# Mutational analysis of a nanobody designed against a DUF4258 domain-containing protein

The target was a DUF4258 domain-containing protein from Bacteria candidate phyla.

Target sequence: MQVRFTVHALRKFALLRRHGVSVSKRQVVGAVEEPDRVDYSRLPLLIAQVGWDKRRVLRVVYKVEGGTKIVITFYPGMKSQYEKES

Starting nanobody (numbered sequentially, not by an antibody scheme): QLQLQESGPGLVKPSETLSLTCTVSGGSVSDELYFWGWIRQPPGKGLEWIGHIFPGEPPDYEPSLENRVTISVDTSKNQFSLKLSSVTAADTAVYYCARFHDFSPRQHRGQGTLVTVSS

All structures and outcomes described here were predicted by a model, and none was measured experimentally.

## D60->Q/S104->V/P105->V

Carrying D60->Q/S104->V/P105->V, the binder was predicted to bind far worse than the starting design, which served as the reference. Originally, D60 in CDR2 formed a salt bridge with target K63. In CDR3, S104 grazed target Y75, while P105 lay against target R42, Y75 and Y82 and made a backbone hydrogen bond to R42. The variant could not be placed reliably, and the lost charge or the branched valines may have been responsible.

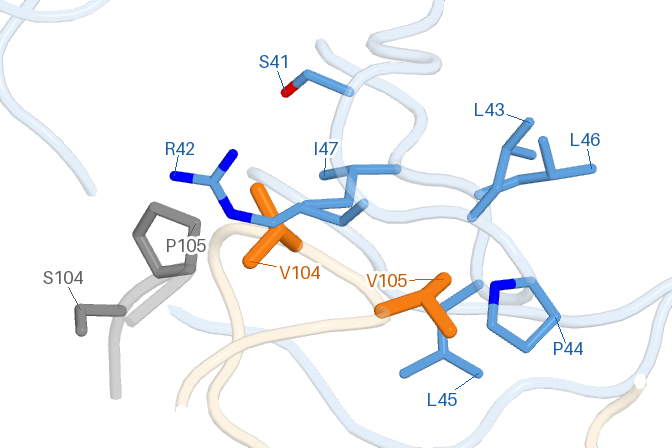
P105->V and S104->V are overlaid on the reference pose near target R42, L45 and I47, with old side chains gray, new ones orange and target residues blue. The close-ups each come from a single predicted structure, whose polar contacts are dashed; the text goes by what most predictions agree on, which may be fewer bonds.

## H52->D/S104->E/P105->S

Under H52->D/S104->E/P105->S, predicted binding was far worse, and no dependable complex emerged. In the reference, H52 of CDR2 rested on target I72. Aspartate is a poor partner for such a hydrophobic side chain, but its effect could not be separated from the added charge and lost proline ring in CDR3.

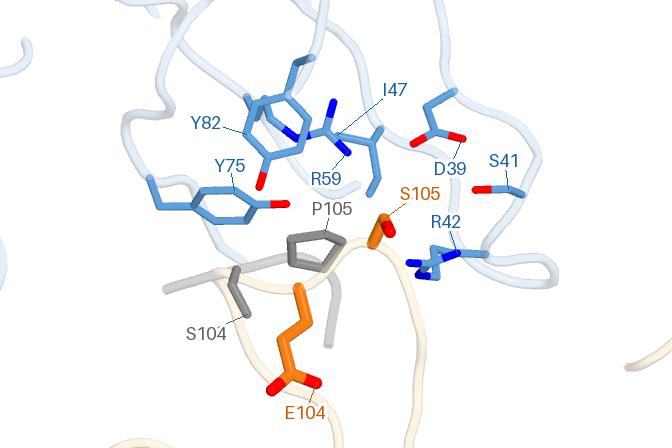
P105->S and S104->E are superimposed on the reference pose beside target R42, Y75 and Y82.

## F35->Y/E57->K/P105->M

Predicted affinity for F35->Y/E57->K/P105->M was severely compromised. F35 in CDR1 had contacted target I72, and E57 in CDR2 had made a hydrogen bond to target H8 and a salt bridge with target R11. Lysine could be repelled by that arginine, although the variant's geometry was too uncertain to show this and the other mutations may have contributed.

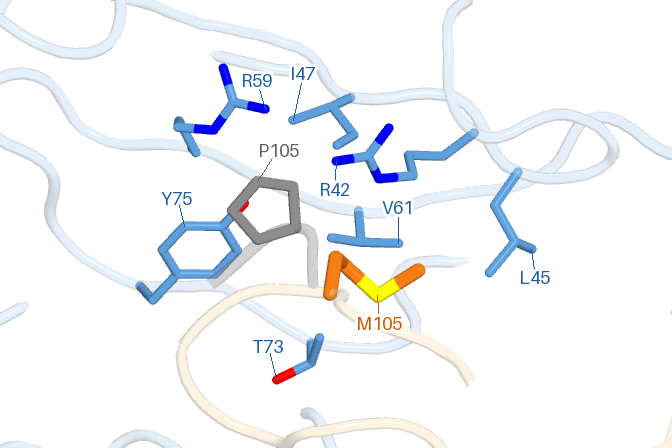
P105->M is shown among target R42, I47, V61 and Y75.

## E57->Y/D60->Q/S104->L

In the model, E57->Y/D60->Q/S104->L pushed binding sharply downward and left the binding mode unresolved. The variant lacked the CDR2 carboxylates that had paired with target R11 and K63. This suggested that those basic residues favor acidic partners, though the bulkier leucine at binder position 104 was another possible cause.

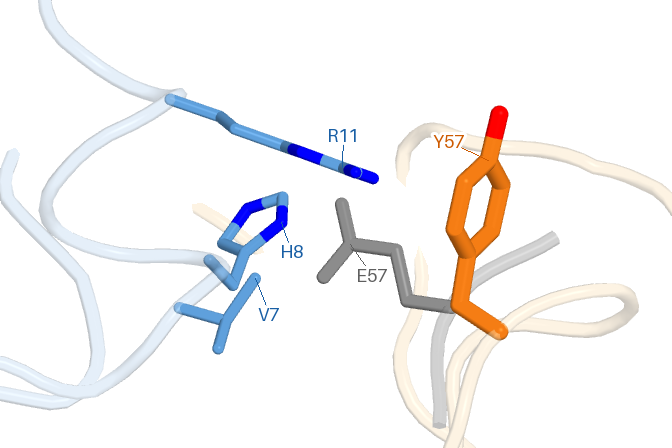
E57->Y is laid onto the reference pose next to target V7, H8 and R11.

## F103->W

With F103->W, the binder was predicted to bind far better than the reference. F103 in CDR3 had sat against target K12, L15 and L16. Tryptophan kept these contacts and also reached target H19, so its larger ring probably covered more of the nonpolar surface along this helix. The variant became the new reference.

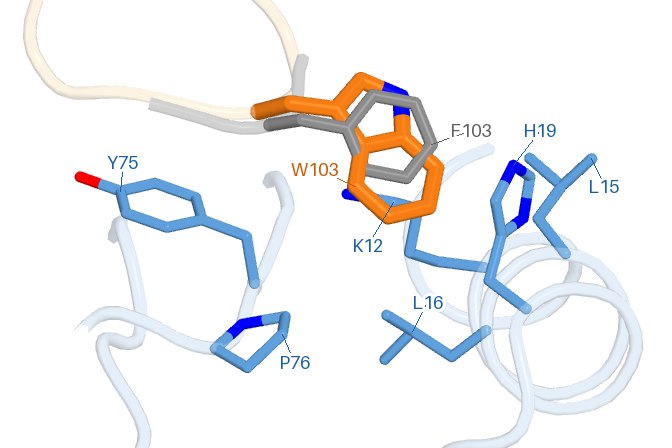
F103->W is shown with target K12, L15, L16 and H19.

## F35->Y/F54->Q/P105->A

Under F35->Y/F54->Q/P105->A, computed binding was far worse than for the W103 reference. Binder F35 had touched target I72, F54 in CDR2 had leaned on target H8, and P105 had met target R42, Y75 and Y82. Each mutation added polarity or removed nonpolar surface, which may have loosened the packing, but no trustworthy structure was available to confirm it.

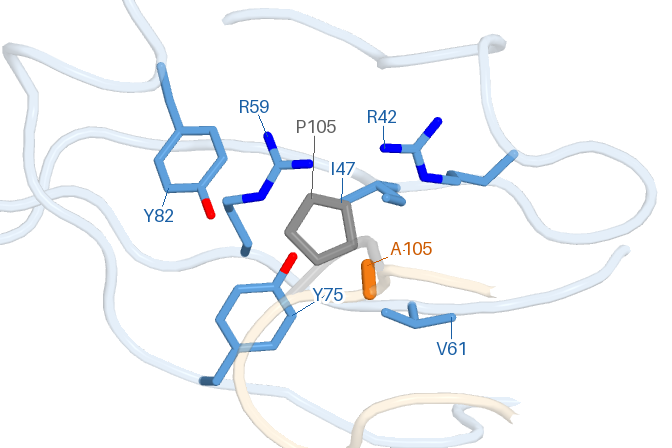
P105->A is shown near target R42, Y75 and Y82.

## D102->W/W103->F/P105->Q

Expected affinity for D102->W/W103->F/P105->Q was greatly reduced, with no well-defined complex. D102 in CDR3 had hydrogen-bonded to target H8 and T73 and formed a salt bridge with target K12, a network that tryptophan cannot reproduce. The variant also undid the preceding gain at position 103 and replaced the proline, so several causes were plausible.

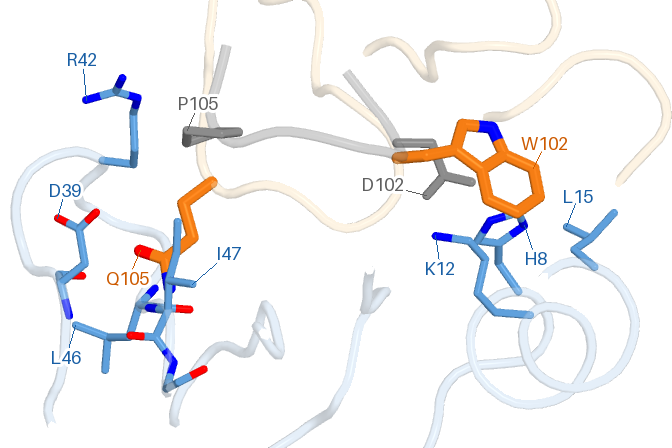
D102->W and P105->Q are overlaid on the reference pose near target H8, K12 and R42.

## F35->R

On its own, F35->R drove predicted binding steeply downward. The phenyl ring had rested on target I72, whereas the arginine variant found no reliable placement. A charged group was probably costly to bury against this hydrophobic strand residue.

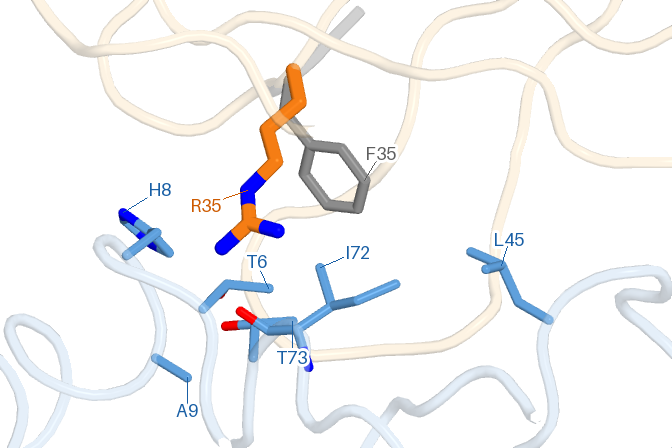
F35->R is superimposed on the reference pose beside target H8, I72 and T73.

## D102->A/S104->N/P105->E

Carrying D102->A/S104->N/P105->E, the binder was expected to bind much more weakly than the reference. Alanine removed the carboxylate that had engaged target H8, K12 and T73, and glutamate put a charge where proline had met target Y75 and Y82. Any attraction to nearby target R42 apparently did not compensate, and the new contacts could not be established.

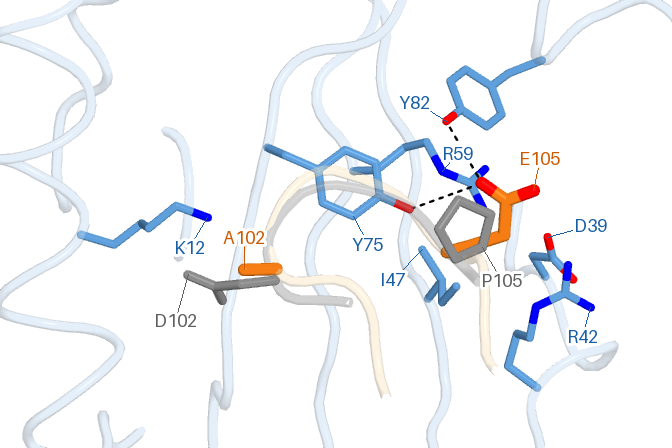
P105->E and D102->A are shown with target K12, R42, R59 and Y75.

## F35->M

Under F35->M, modelled binding was far worse and the binder's orientation became uncertain. Methionine is hydrophobic, like the phenylalanine that had contacted target I72, but it is flexible and has no ring. Together with the arginine result, this suggested that the site needed a flat, rigid shape as well as nonpolar character.

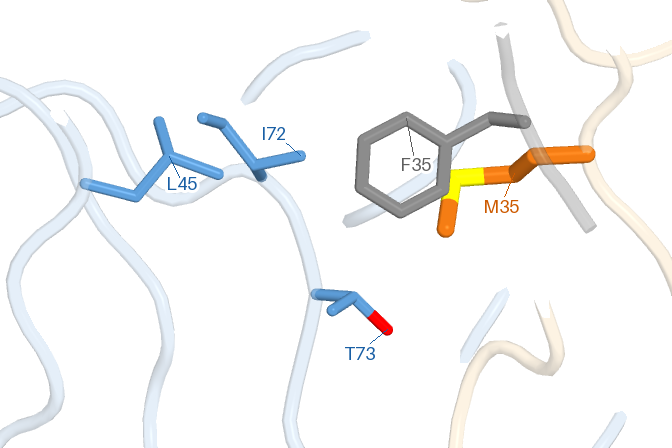
F35->M is shown beside target L45, I72 and T73.

## S104->W

Computed affinity for S104->W was strongly compromised. Like serine, tryptophan only brushed target Y75 and Y82, so its bulk added no substantial contact. Meanwhile, binder P105 lost its packing against target R42, suggesting that the large ring disturbed the adjoining part of CDR3.

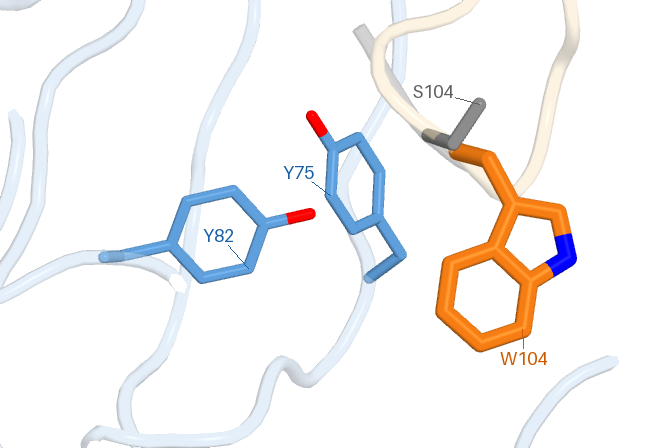
S104->W is shown next to target Y75 and Y82.

## D102->E

The D102->E mutation sent predicted binding sharply downward. Glutamate retained the salt bridge with target K12 and the hydrogen bond to target H8, but both the side-chain and backbone hydrogen bonds to target T73 disappeared. Since the charge was unchanged, the extra methylene group probably made the side chain too long for this polar site.

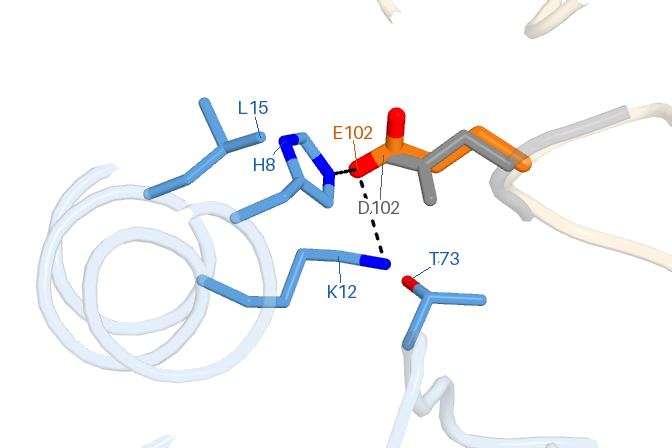
D102->E is shown among target H8, K12, L15 and T73.

## D60->T/D102->Y/S104->W

With D60->T/D102->Y/S104->W, the binder was predicted to bind far worse than the reference and could not be positioned with confidence. It lacked the aspartates that had paired with target K63 and K12, and it included a tryptophan already unfavorable alone. The share of each mutation remained unknown.

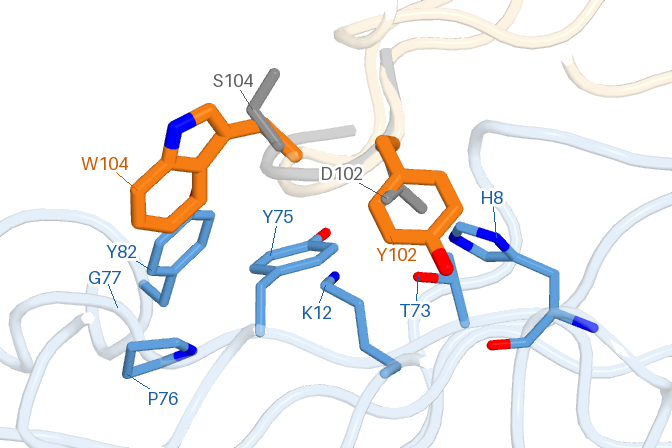
D102->Y and S104->W are laid onto the reference pose near target H8, K12, Y75 and Y82.

## F54->P

Under F54->P, expected binding was much weaker, and no credible arrangement of the complex was obtained. The mutation removed the aromatic ring that had lain against target H8. Proline also restricts the backbone and, placed directly before binder P55, may have reshaped CDR2.

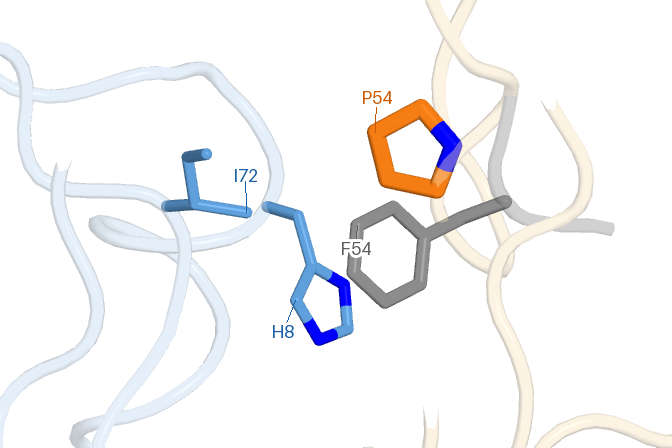
F54->P is overlaid on the reference pose beside target H8 and I72.

## F35->H/E57->A/R106->H

Modelled affinity for F35->H/E57->A/R106->H was heavily reduced, and the interface was left undefined. Histidine offered a more polar ring to target I72, while alanine could not maintain the bonds from E57 to target H8 and R11. Binder R106 had only skimmed target R42, making its replacement a less obvious cause, though not an excluded one.

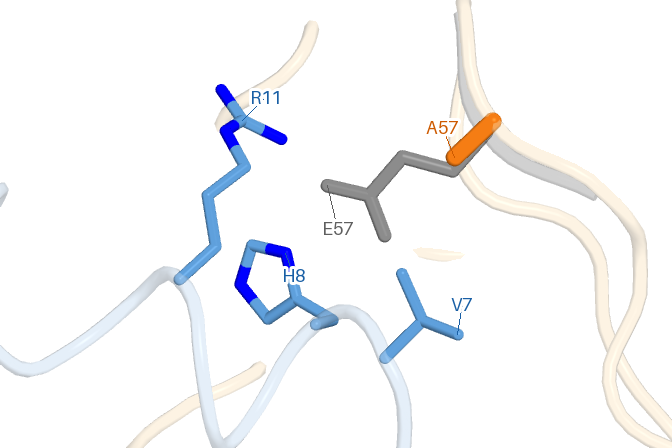
E57->A is superimposed on the reference pose near target V7, H8 and R11.

## W103->F/P105->G/Q107->M

Together, W103->F/P105->G/Q107->M pushed predicted binding upward, and the variant became the reference. The restored F103 touched target K12 and L16 but not L15 or H19. G105 gave up the proline's packing, kept the backbone hydrogen bond to target R42 and gained one to target Y75. M107 lay against target R42, as glutamine had.

Elsewhere, binder F35 gained contact with target L45 and binder F100 with target R42 and V61, while D102 lost its backbone hydrogen bond to target T73. Glycine may have let CDR3 settle closer to the target strand, and methionine may have suited the aliphatic part of R42. Neither was tested alone, so the gain could be assigned only to the combination.

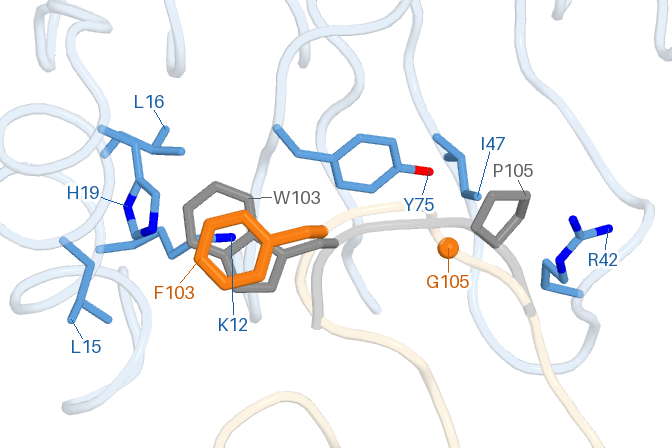
W103->F and P105->G are shown with target K12, L16, H19, R42 and Y75.

## F100->L

Carrying F100->L, the binder was predicted to bind better than the reference, which it replaced. F100 in CDR3 had contacted target R42, L45 and V61, whereas leucine touched only L45. However, binder F35 exchanged its contact with target L45 for target H8 and T73, and F103 regained target L15. The smaller hydrophobic residue may have relieved crowding and allowed its neighbors to fit more closely.

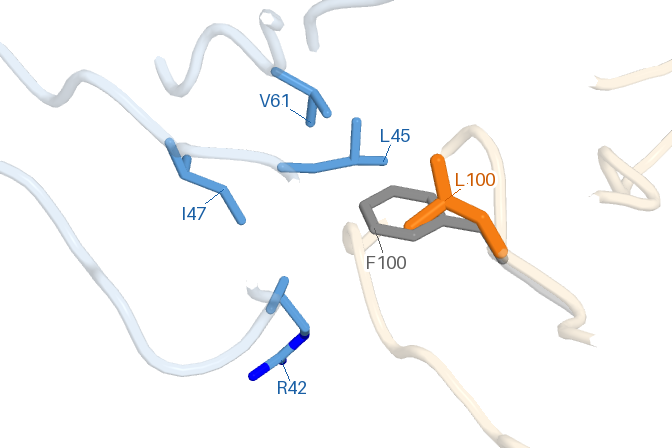
F100->L is shown among target R42, L45, I47 and V61.

## F54->G/F103->M/G105->Y

Under F54->G/F103->M/G105->Y, predicted binding was far worse, with no reliable bound structure. The variant lost the rings that had covered target H8 and the helical patch at target K12, L15 and L16. Tyrosine at binder position 105 may also have obstructed the backbone's approach to target R42 and Y75.

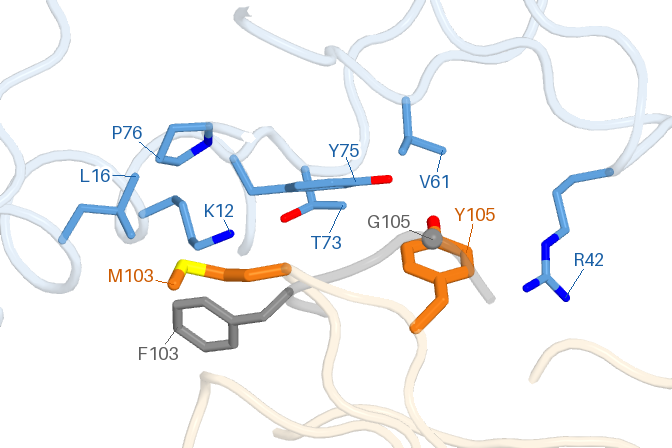
F103->M and G105->Y are shown near target K12, L16, R42 and Y75.

## D102->R

Predicted affinity for D102->R was severely compromised. A long, positive side chain replaced the short carboxylate that had bonded to target H8, K12 and T73. The new contacts could not be resolved, but repulsion from K12 and crowding were likely explanations, consistent with the poor result for the longer glutamate.

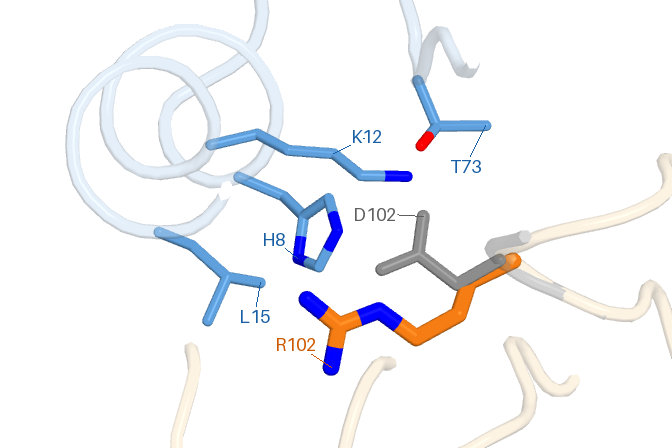
D102->R is shown beside target H8, K12, L15 and T73.

## Final design: F100->L/P105->G/Q107->M

The best design overall carried F100->L/P105->G/Q107->M, with position 103 returned to its original phenylalanine. It was predicted to bind far better than the starting nanobody, and its interface was modelled with confidence.

Final sequence: QLQLQESGPGLVKPSETLSLTCTVSGGSVSDELYFWGWIRQPPGKGLEWIGHIFPGEPPDYEPSLENRVTISVDTSKNQFSLKLSSVTAADTAVYYCARLHDFSGRMHRGQGTLVTVSS

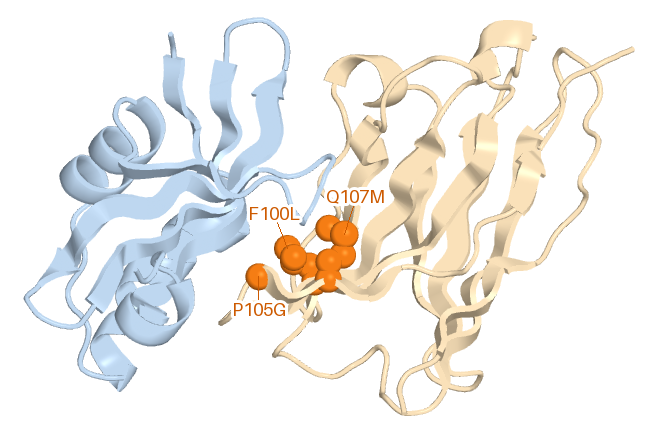
The whole final complex is shown with the target pale blue, the binder pale orange and the side chains from F100->L/P105->G/Q107->M as orange spheres.

## What the target favored in a binder

In CDR3, the predictions favored aspartate at 102, whose charge and length suited target H8, K12 and T73, and an aromatic residue at 103 against the target helix. Tryptophan was much better than phenylalanine there in the starting background, but was not tested in the final loop. Leucine was preferred to phenylalanine at 100, beside target L45. G105 and M107 were favored as part of a combination: in the final complex, the backbone of S104 and G105 hydrogen-bonded to target Y75, G105 also bonded to target R42, and M107 contacted target R42 and L45.

Outside CDR3, the predictions favored keeping F35 against target I72 and F54 against target H8. The acidic E57 and D60 complemented target R11 and K63, and H52 contacted target I72, although these positions were changed only alongside others. Framework residues I39, L47 and W49 formed a hydrophobic surface around target P44 and were never varied.

The predictions argued against lengthening D102 or reversing its charge, replacing F35 with a flexible or charged side chain, putting proline at 54, and adding tryptophan at 104. Overall, they favored a close-fitting CDR3 with its polar bonds preserved, and rewarded extra bulk only where it reached additional target surface.